Mutating a minibinder against a bacterial sialate O-acetylesterase

The target, sialate O-acetylesterase: MKKPILTALLLLAAAAVFAQSEYNFQRRSLFEKLPVTSKDIVFLGNSITDGGEWNELLANPRVKNRGISGDRSSWMLDRLDPIVGGQPRKLFLLIGTNDLAAGTPAAEVVANVRKIVERFQSESPRTKLYVQSVFPVNDSFKKYAAKHGRHDADIVAVNKGLQALCAEKGIVYIDLWTLLADKNGKLRADLTNDGLHLMGEGYIVWRDAVLPYVK

The starting 90-residue minibinder: DEDDEDEDDEDEMVFRMLLQRFASFFKRYGMEPTPEQQKQLQEIRKMIKDGNKNVDDEEEEEEVVMEIEKAMEKLVRSMMKQAMKKRRKR

Predicted structure:
Amino acid sequence: MKKPILTALLLLAAAAVFAQSEYNFQRRSLFEKLPVTSKDIVFLGNSITDGGEWNELLANPRVKNRGISGDRSSWMLDRLDPIVGGQPRKLFLLIGTNDLAAGTPAAEVVANVRKIVERFQSESPRTKLYVQSVFPVNDSFKKYAAKHGRHDADIVAVNKGLQALCAEKGIVYIDLWTLLADKNGKLRADLTNDGLHLMGEGYIVWRDAVLPYVK
Amino acid sequence: DEDDEDEDDEDEMVFRMLLQRFASFFKRYGMEPTPEQQKQLQEIRKMIKDGNKNVDDEEEEEEVVMEIEKAMEKLVRSMMKQAMKKRRKR
């Protein structure tokens, strides 16, 4: 009975694609109306960035959340204008896990991040750039195991490429992967409830690690 | 069976659901699909039909779903770029 199972999977995939795309469009349209300024610190990323209350976490009203749930490095390239145009003081980038879940090769993720950082270096050269490692995931949690849980080696490859890119470009690389991984290289089970997203404790670990750079 | 119309109902139901979502998106933004987007939609229709006929195990199902999902994302991304361009002209 292959048809009913395949049909259900396709219907679920279609629903997810449209819901994610509608949300992406909603967030992008808002960000085009909220100008970034040269006093601002921008957190640019996906769902994990989106879900952070960065003003409160960092006790800093200049921190602007530019996370979009489900975002990928290739999609992020299409929404840089209102951020680059603001000439922010600092930019913290975290992107790549959704690219890998969609089957994007690690080298292509790194190439897209290179395009992002080069655009800032060219068009907003006073912005201090910080690239954050892609987080580990934990496939012992079933919800995201099928799409995200097969990419442990790809995450390591992206992070190795990002570290090399940062060294080449004179950009600060922040290793969050080591802080968030257990001894097996999996996202610490005490920091997540679905193997991909952080519980509040995970945001505190992240906040503490980035706070010295934000100041 | 020479009238095998019932075998195609689920393939067409999935495709119809996709059409409804695409049409709703275009109507919301006062847009029409481009010829390339229309071609992409028909390619997705073909992929759905081909996937239903050729899937033998769970790994093949996942590959088919991933490939169709990628095609849908490419199309929806094209639609989103078009919609954002239209909003900016306001």
């Amino acid at each position: 009975m292959k048809k009913p199972i395949l049909t259900a999977l396709l219907l679920l995939a279609a629903a997810a694609v449209f819901a994610q795309s509608e949300y992406n469009f909603q967030r992008r349209s808002l960000f085009e109306k909220l100008p970034v300024t040269s006093k601002d610190i921008v957190f640019l990323g996906n769902s994990i960035t989106d879900g952070g209350e960065w003003n409160e976490l960092l006790a800093n009203p200049r921190v602007k959340n530019r996370g979009i749930s489900g975002d990928r490095s290739s999609w992020m390239l299409d929404r840089l204008d209102p951020i680059v145009g603001g000439q922010p003081r600092k930019l913290f980038l975290l992107i790549g896990t959704n690219d890998l879940a969609a089957g994007t090769p690690a080298a292509e993720v790194v190439a897209n991040v290179r395009k992002i950082v080069e655009r800032f270096q060219s068009e907003s050269p006073r912005t201090k750039l910080y690239v954050q490692s892609v987080f580990p995931v934990n496939d012992s949690f079933k919800k995201y195991a099928a799409k995200h849980g097969r990419h442990d080696a790809d995450i390591v490859a992206v992070n190795k490429g990002l570290q090399a890119l940062c060294a080449e470009k004179g950009i600060v690389y922040i290793d969050l992967w080591t802080l968030l991984a257990d001894k097996n290289g999996k996202l610490r089970a005490d920091l997540t409830n679905d193997g991909l997203h952080l519980m509040g404790e995970g945001y505190i670990v992240w906040r503490d690690a980035v706070l010295p750079y934000v100041k | 069976d020479e009238d095998d119309e019932d075998e195609d109902d689920e393939d067409e139901m999935v495709f119809r659901m996709l059409l409804q979502r695409f049409a709703s998106f275009f109507k919301r933004y006062g847009m029409e699909p481009t010829p390339e987007q229309q071609k992409q939609l028909q390619e997705i229709r073909k992929m759905i039909k081909d996937g239903n006929k050729n899937v033998d195990d769970e790994e093949e199902e996942e590959e088919v779903v991933m490939e169709i999902e990628k095609a849908m994302e490419k199309l929806v991304r094209s639609m989103m770029k078009q919609a954002m361009k239209k909003r900016r002209k306001r």

The site follows the target's N-terminal helix, whose hydrophobic stretch runs from L6 through F18 to F25, and takes in nearby target residues including R72, W75, D78, K147 and R150. The binder meets it mainly with its first and third helices. All structures and binding effects here are model predictions, and experiments could disagree. Each variant is made from the best design so far, which I call the working design.

1. D56->Y + E69->D ranks below the starting design for predicted binding. Y56 only grazes target K2, and the shorter D69 keeps the salt bridge to target K147. Elsewhere, binder V65 loses its packing against target L9 and L10. That may be the cost, but I can't assign it to either mutation.

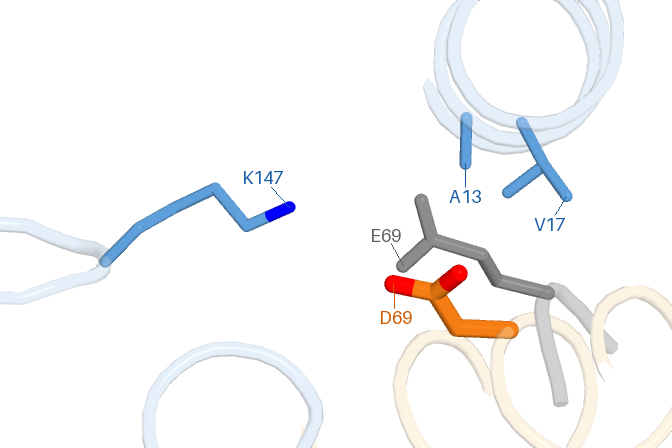
E69->D beside target A13, V17 and K147, with the old side chain in gray, the new one in orange and target residues in blue. The close-ups each come from a single predicted structure, whose polar contacts are dashed; the text counts only contacts that most of the models share.

2. In modelled binding, E7->Q + R88->Q is neither a gain nor a loss. Q7 brushes target K2 and K3. Binder R88 forms a salt bridge with target E32 but sits near the like charge of target R28, while Q88 simply hydrogen bonds to E32. Giving up an attraction and a repulsion together may even out.

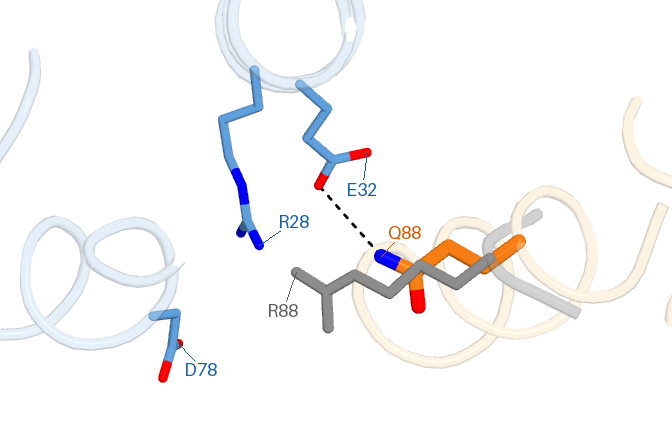
R88->Q with target R28, E32 and D78.

3. If I had to sum up the prediction for Y29->P + I68->R, it'd be "far worse". P29 loses the tyrosine's packing on target F25, and proline tends to disrupt helices. R68 still touches target L10, but brings a charge to a leucine that isoleucine suits naturally. Either change could be responsible.

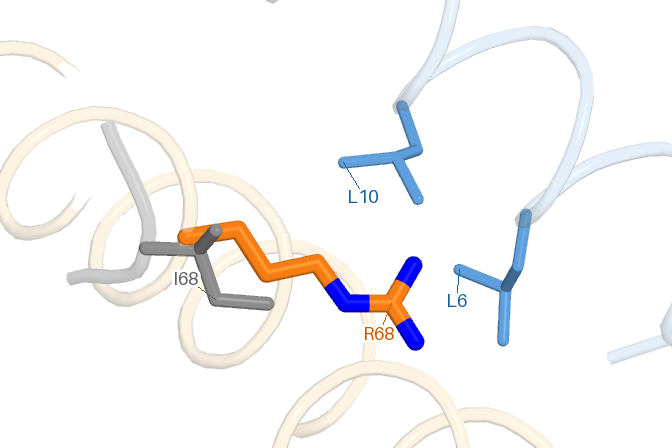
I68->R with target L6 and L10.

4. L18->K yields a binder predicted to grip less firmly than the working design. The leucine lightly touches target A14 and F18, whereas the lysine packs on A14 alone. This face of the target helix offers no partner for a positive charge, so I infer that even a light contact here is better kept nonpolar.

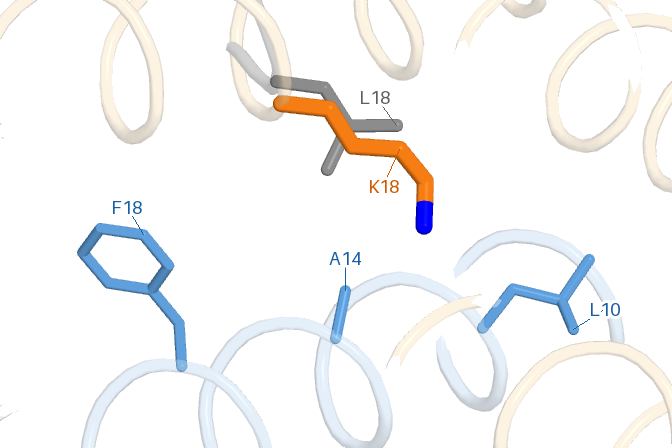
L18->K with target L10, A14 and F18.

5. Benchmarked against the working design, R28->E + E61->S ranks about equally for predicted binding. Binder position 28 loses its salt bridge to target E22, and the small S61 only skims target L6 and L9, where the glutamate packs on L6. Neither original contact looks essential.

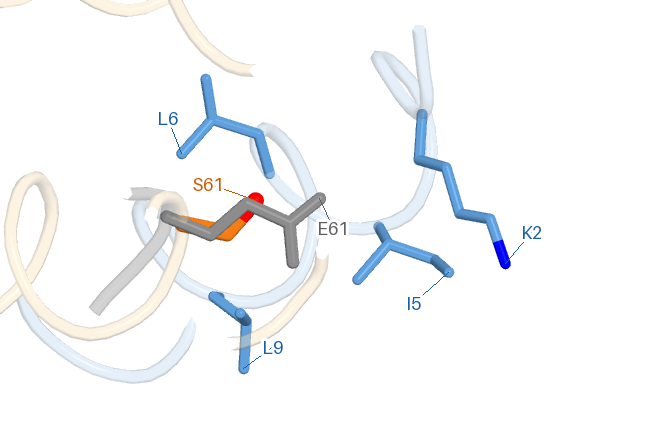
E61->S with target K2, I5, L6 and L9.

6. R88->T is neither a step forward nor a step back in computed binding. Threonine hardly reaches target E32, so the salt bridge goes, along with the repulsion from target R28. As with glutamine, this end of the binder's third helix seems tolerant.

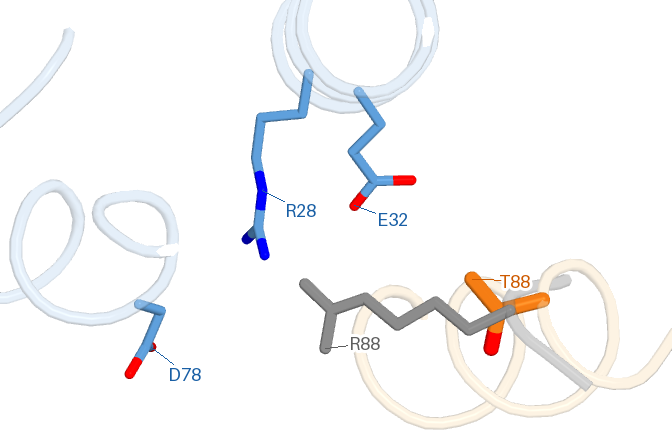
R88->T with target R28, E32 and D78.

7. In a word, the prediction for E10->I + V14->A is neutral. Position 10 swaps a hydrogen bond to target T7 for packing on target K3, and position 14 shifts from target L11 to T7. Binder L18 picks up L11, which may compensate for the smaller alanine.

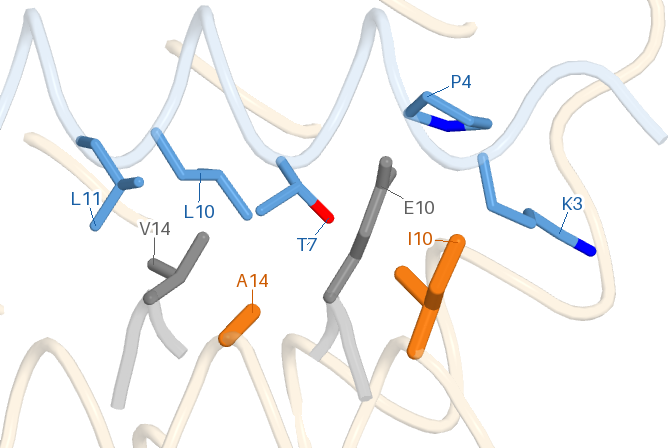
E10->I + V14->A with target K3, P4, T7, L10 and L11.

8. E62->W + M72->R gives a binder expected to hold the target less tightly. W62 packs on target L9, A146 and R150 but cannot keep the glutamate's salt bridge to R150. At binder position 72, methionine covers target A13, A14 and V17, while arginine loses V17 and puts a charge against the alanines. Both changes are plausible penalties.

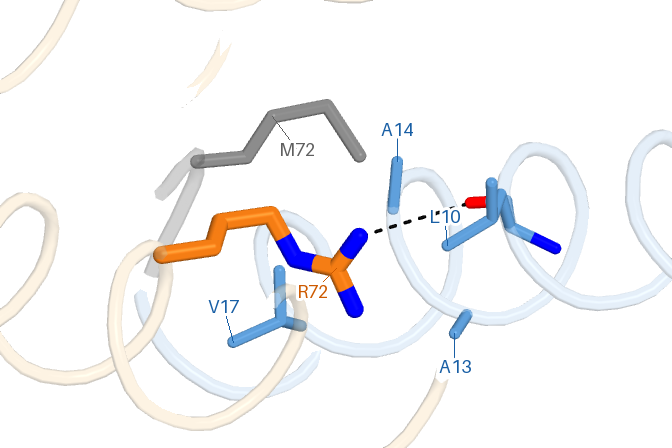
M72->R with target L10, A13, A14 and V17.

9. E10->N + D57->P ranks level with the working design for modelled binding. Asparagine preserves the hydrogen bond to target T7 without a charge, and P57, in a binder loop, just brushes target K2. The interface hardly changes.

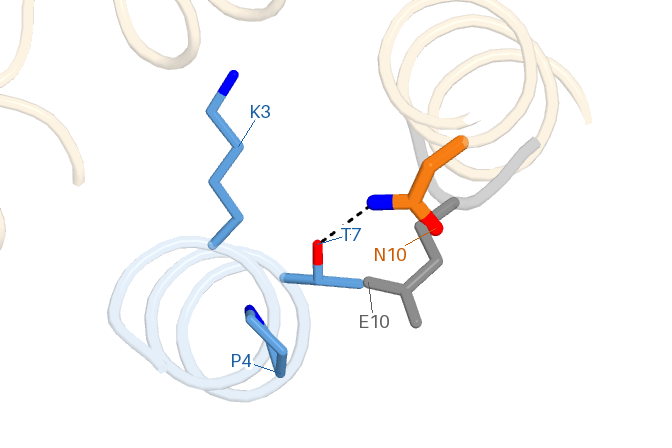
E10->N with target K3, P4 and T7.

10. In terms of predicted binding, E10->Q + Y29->Q is an improvement. Q10 gives up the hydrogen bond to target T7 and lies loosely by K3, P4 and T7. Q29 still packs on target F25, so that contact doesn't require an aromatic ring. Elsewhere, binder I48 gains target L10 and binder M66 gains target G103. The contacts don't clearly explain the gain or show which mutation matters. Both carry forward into the new working design.

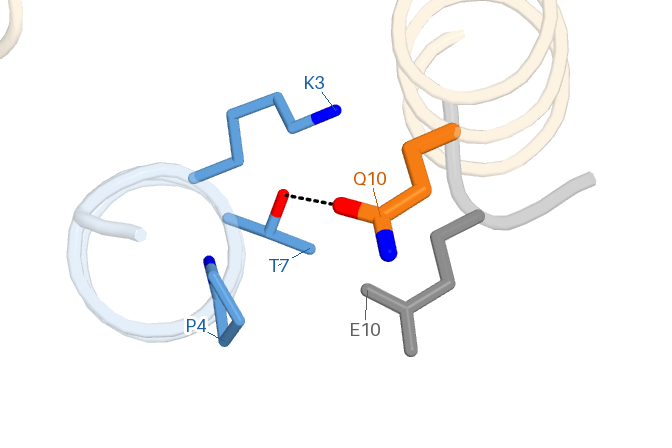
E10->Q with target K3, P4 and T7.

11. My one-word summary of the prediction for E73->D is "better". In the working design, E73 packs on target R72 and W75, with a salt bridge to R72 and a backbone hydrogen bond to W75. Aspartate keeps all this and adds further hydrogen bonding to W75. The shorter side chain probably places the same charge more snugly, with less flexibility to give up. D73 stays.

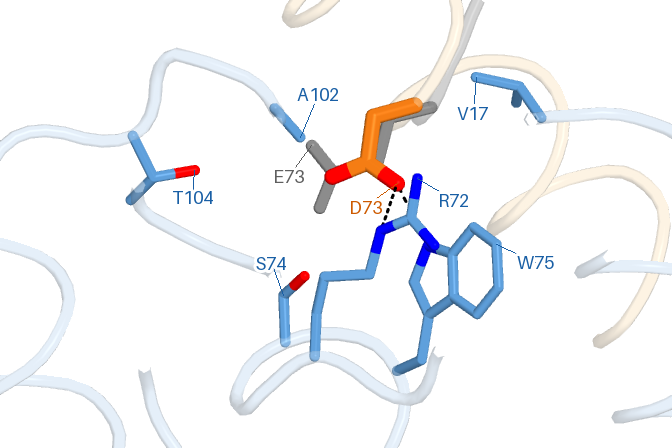
E73->D with target V17, R72, S74, W75, A102 and T104.

12. V76->W yields a binder with a weaker predicted grip. Valine nestles among target V17, F18, S21 and W75, but tryptophan retains only F18 and S21. More distant contacts go too, including binder K70's salt bridge to target E108. The ring is probably too large for this space and shifts the binder.

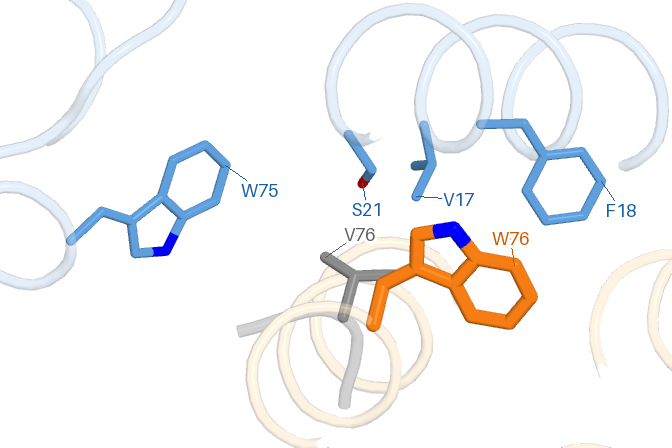
V76->W with target V17, F18, S21 and W75.

13. Set against the working design, D56->E ranks about the same for computed binding. Both residues make a backbone hydrogen bond with target K2, an interaction that seems indifferent to the extra side-chain length.

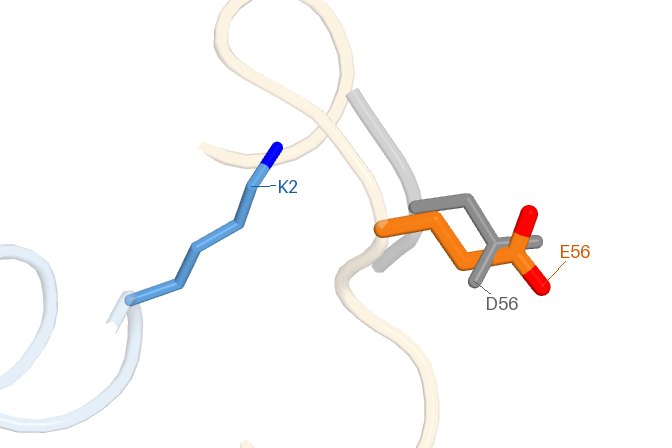
D56->E with target K2.

14. For predicted binding, M13->A + E69->K is a wash. Binder position 13 loses most of its contact with target L11. K69 gives up the salt bridge to target K147, but still packs on target A13, adds A102 and hydrogen bonds to the backbone of A101. These new contacts may offset the losses, so an acid at 69 appears optional.

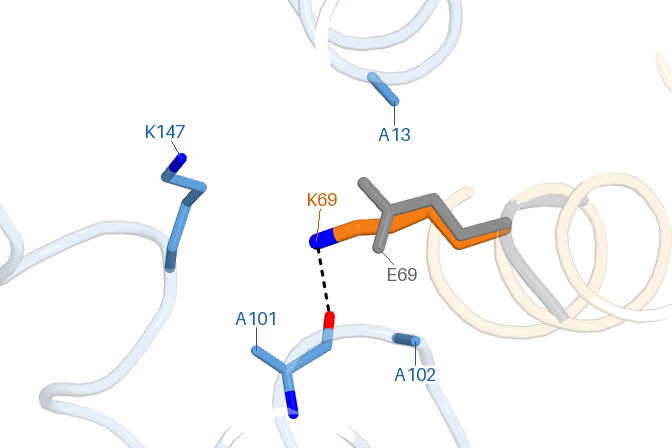
E69->K with target A13, A101, A102 and K147.

15. Summed up in a word, L18->I + N52->Q models as better. I18 packs on target A14 and F18, as the leucine does in the working design. Q52 keeps the backbone hydrogen bond with target K3, loses the packing there and gains a hydrogen bond to target T7. Binder V55 and D56 now engage K3 too, while binder E7 lets go of it and Q10 drops a hydrogen bond it had formed to T7. Glutamine's longer reach is an appealing explanation, though neither mutation is tested alone. Both join the working design.

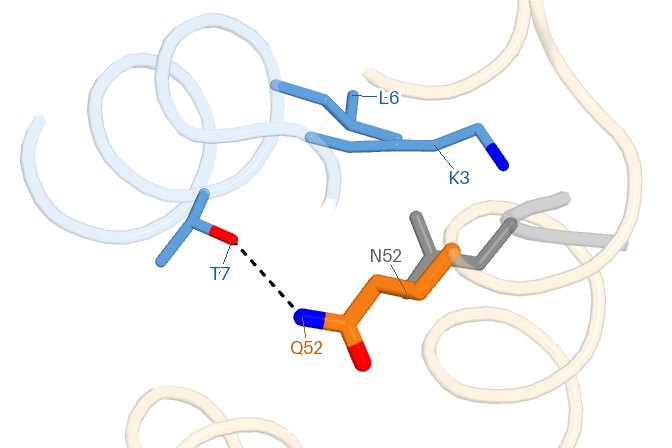
N52->Q with target K3, L6 and T7.

16. K27->D + V55->A gives a binder expected to grip about as firmly as the working design. Position 27 has no steady target contact with either charge. A55 loses the backbone hydrogen bond with target K3, and binder D56 loses its salt bridge there, while binder V64 gains target L6. Those loop contacts look replaceable.

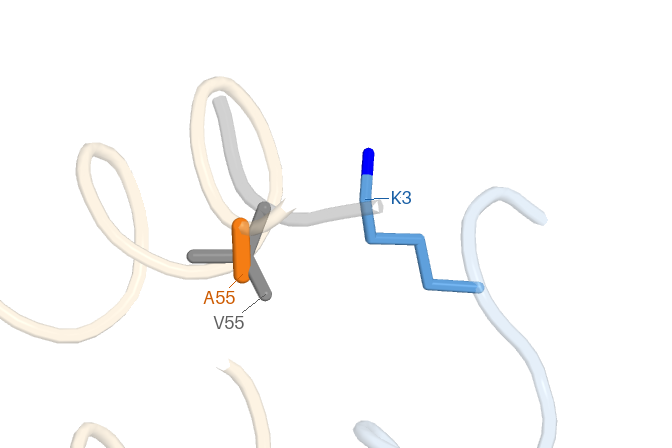
V55->A with target K3.

The best design overall is variant 15, which carries E10->Q + L18->I + Y29->Q + N52->Q + E73->D and ranks far above the start for predicted binding.

Its sequence: DEDDEDEDDQDEMVFRMILQRFASFFKRQGMEPTPEQQKQLQEIRKMIKDGQKNVDDEEEEEEVVMEIEKAMDKLVRSMMKQAMKKRRKR

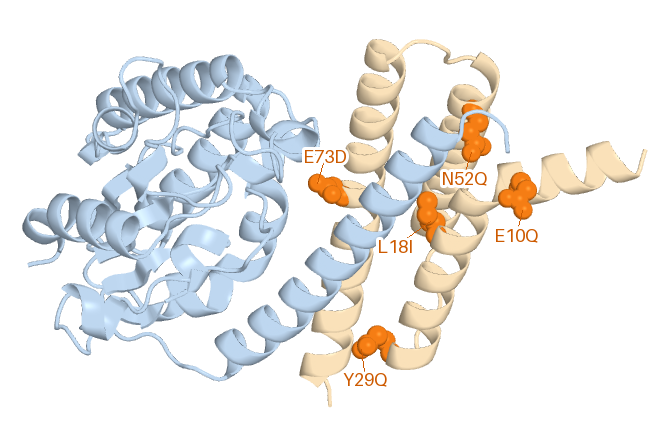
The whole final complex, with the target in pale blue, the binder in pale orange and side chains that differ from the start as orange spheres.

So what does this target want? The predictions favor a nonpolar surface along its N-terminal helix. Binder V65 and I68 cover target L10, binder M17, I18 and M72 surround target A14, and a compact V76 fits between target V17, F18, S21 and W75. Binder M80, A83 and M84 cover target F25, though they are never varied here.

Around that core, the models favor a short acid at binder 73 for target R72 and W75. Glutamines at binder 10, 29 and 52, and the acid at 62 facing target R150, are also worth keeping, although the evidence comes only from paired mutations. Binder positions 27, 28, 55, 61 and 88 seem more forgiving.

The clearest things to avoid are lysine at binder 18 and a bulky ring at 76, each predicted to weaken binding by itself. On the evidence of pairs, I would also steer clear of arginine at binder 68 or 72 and proline at 29.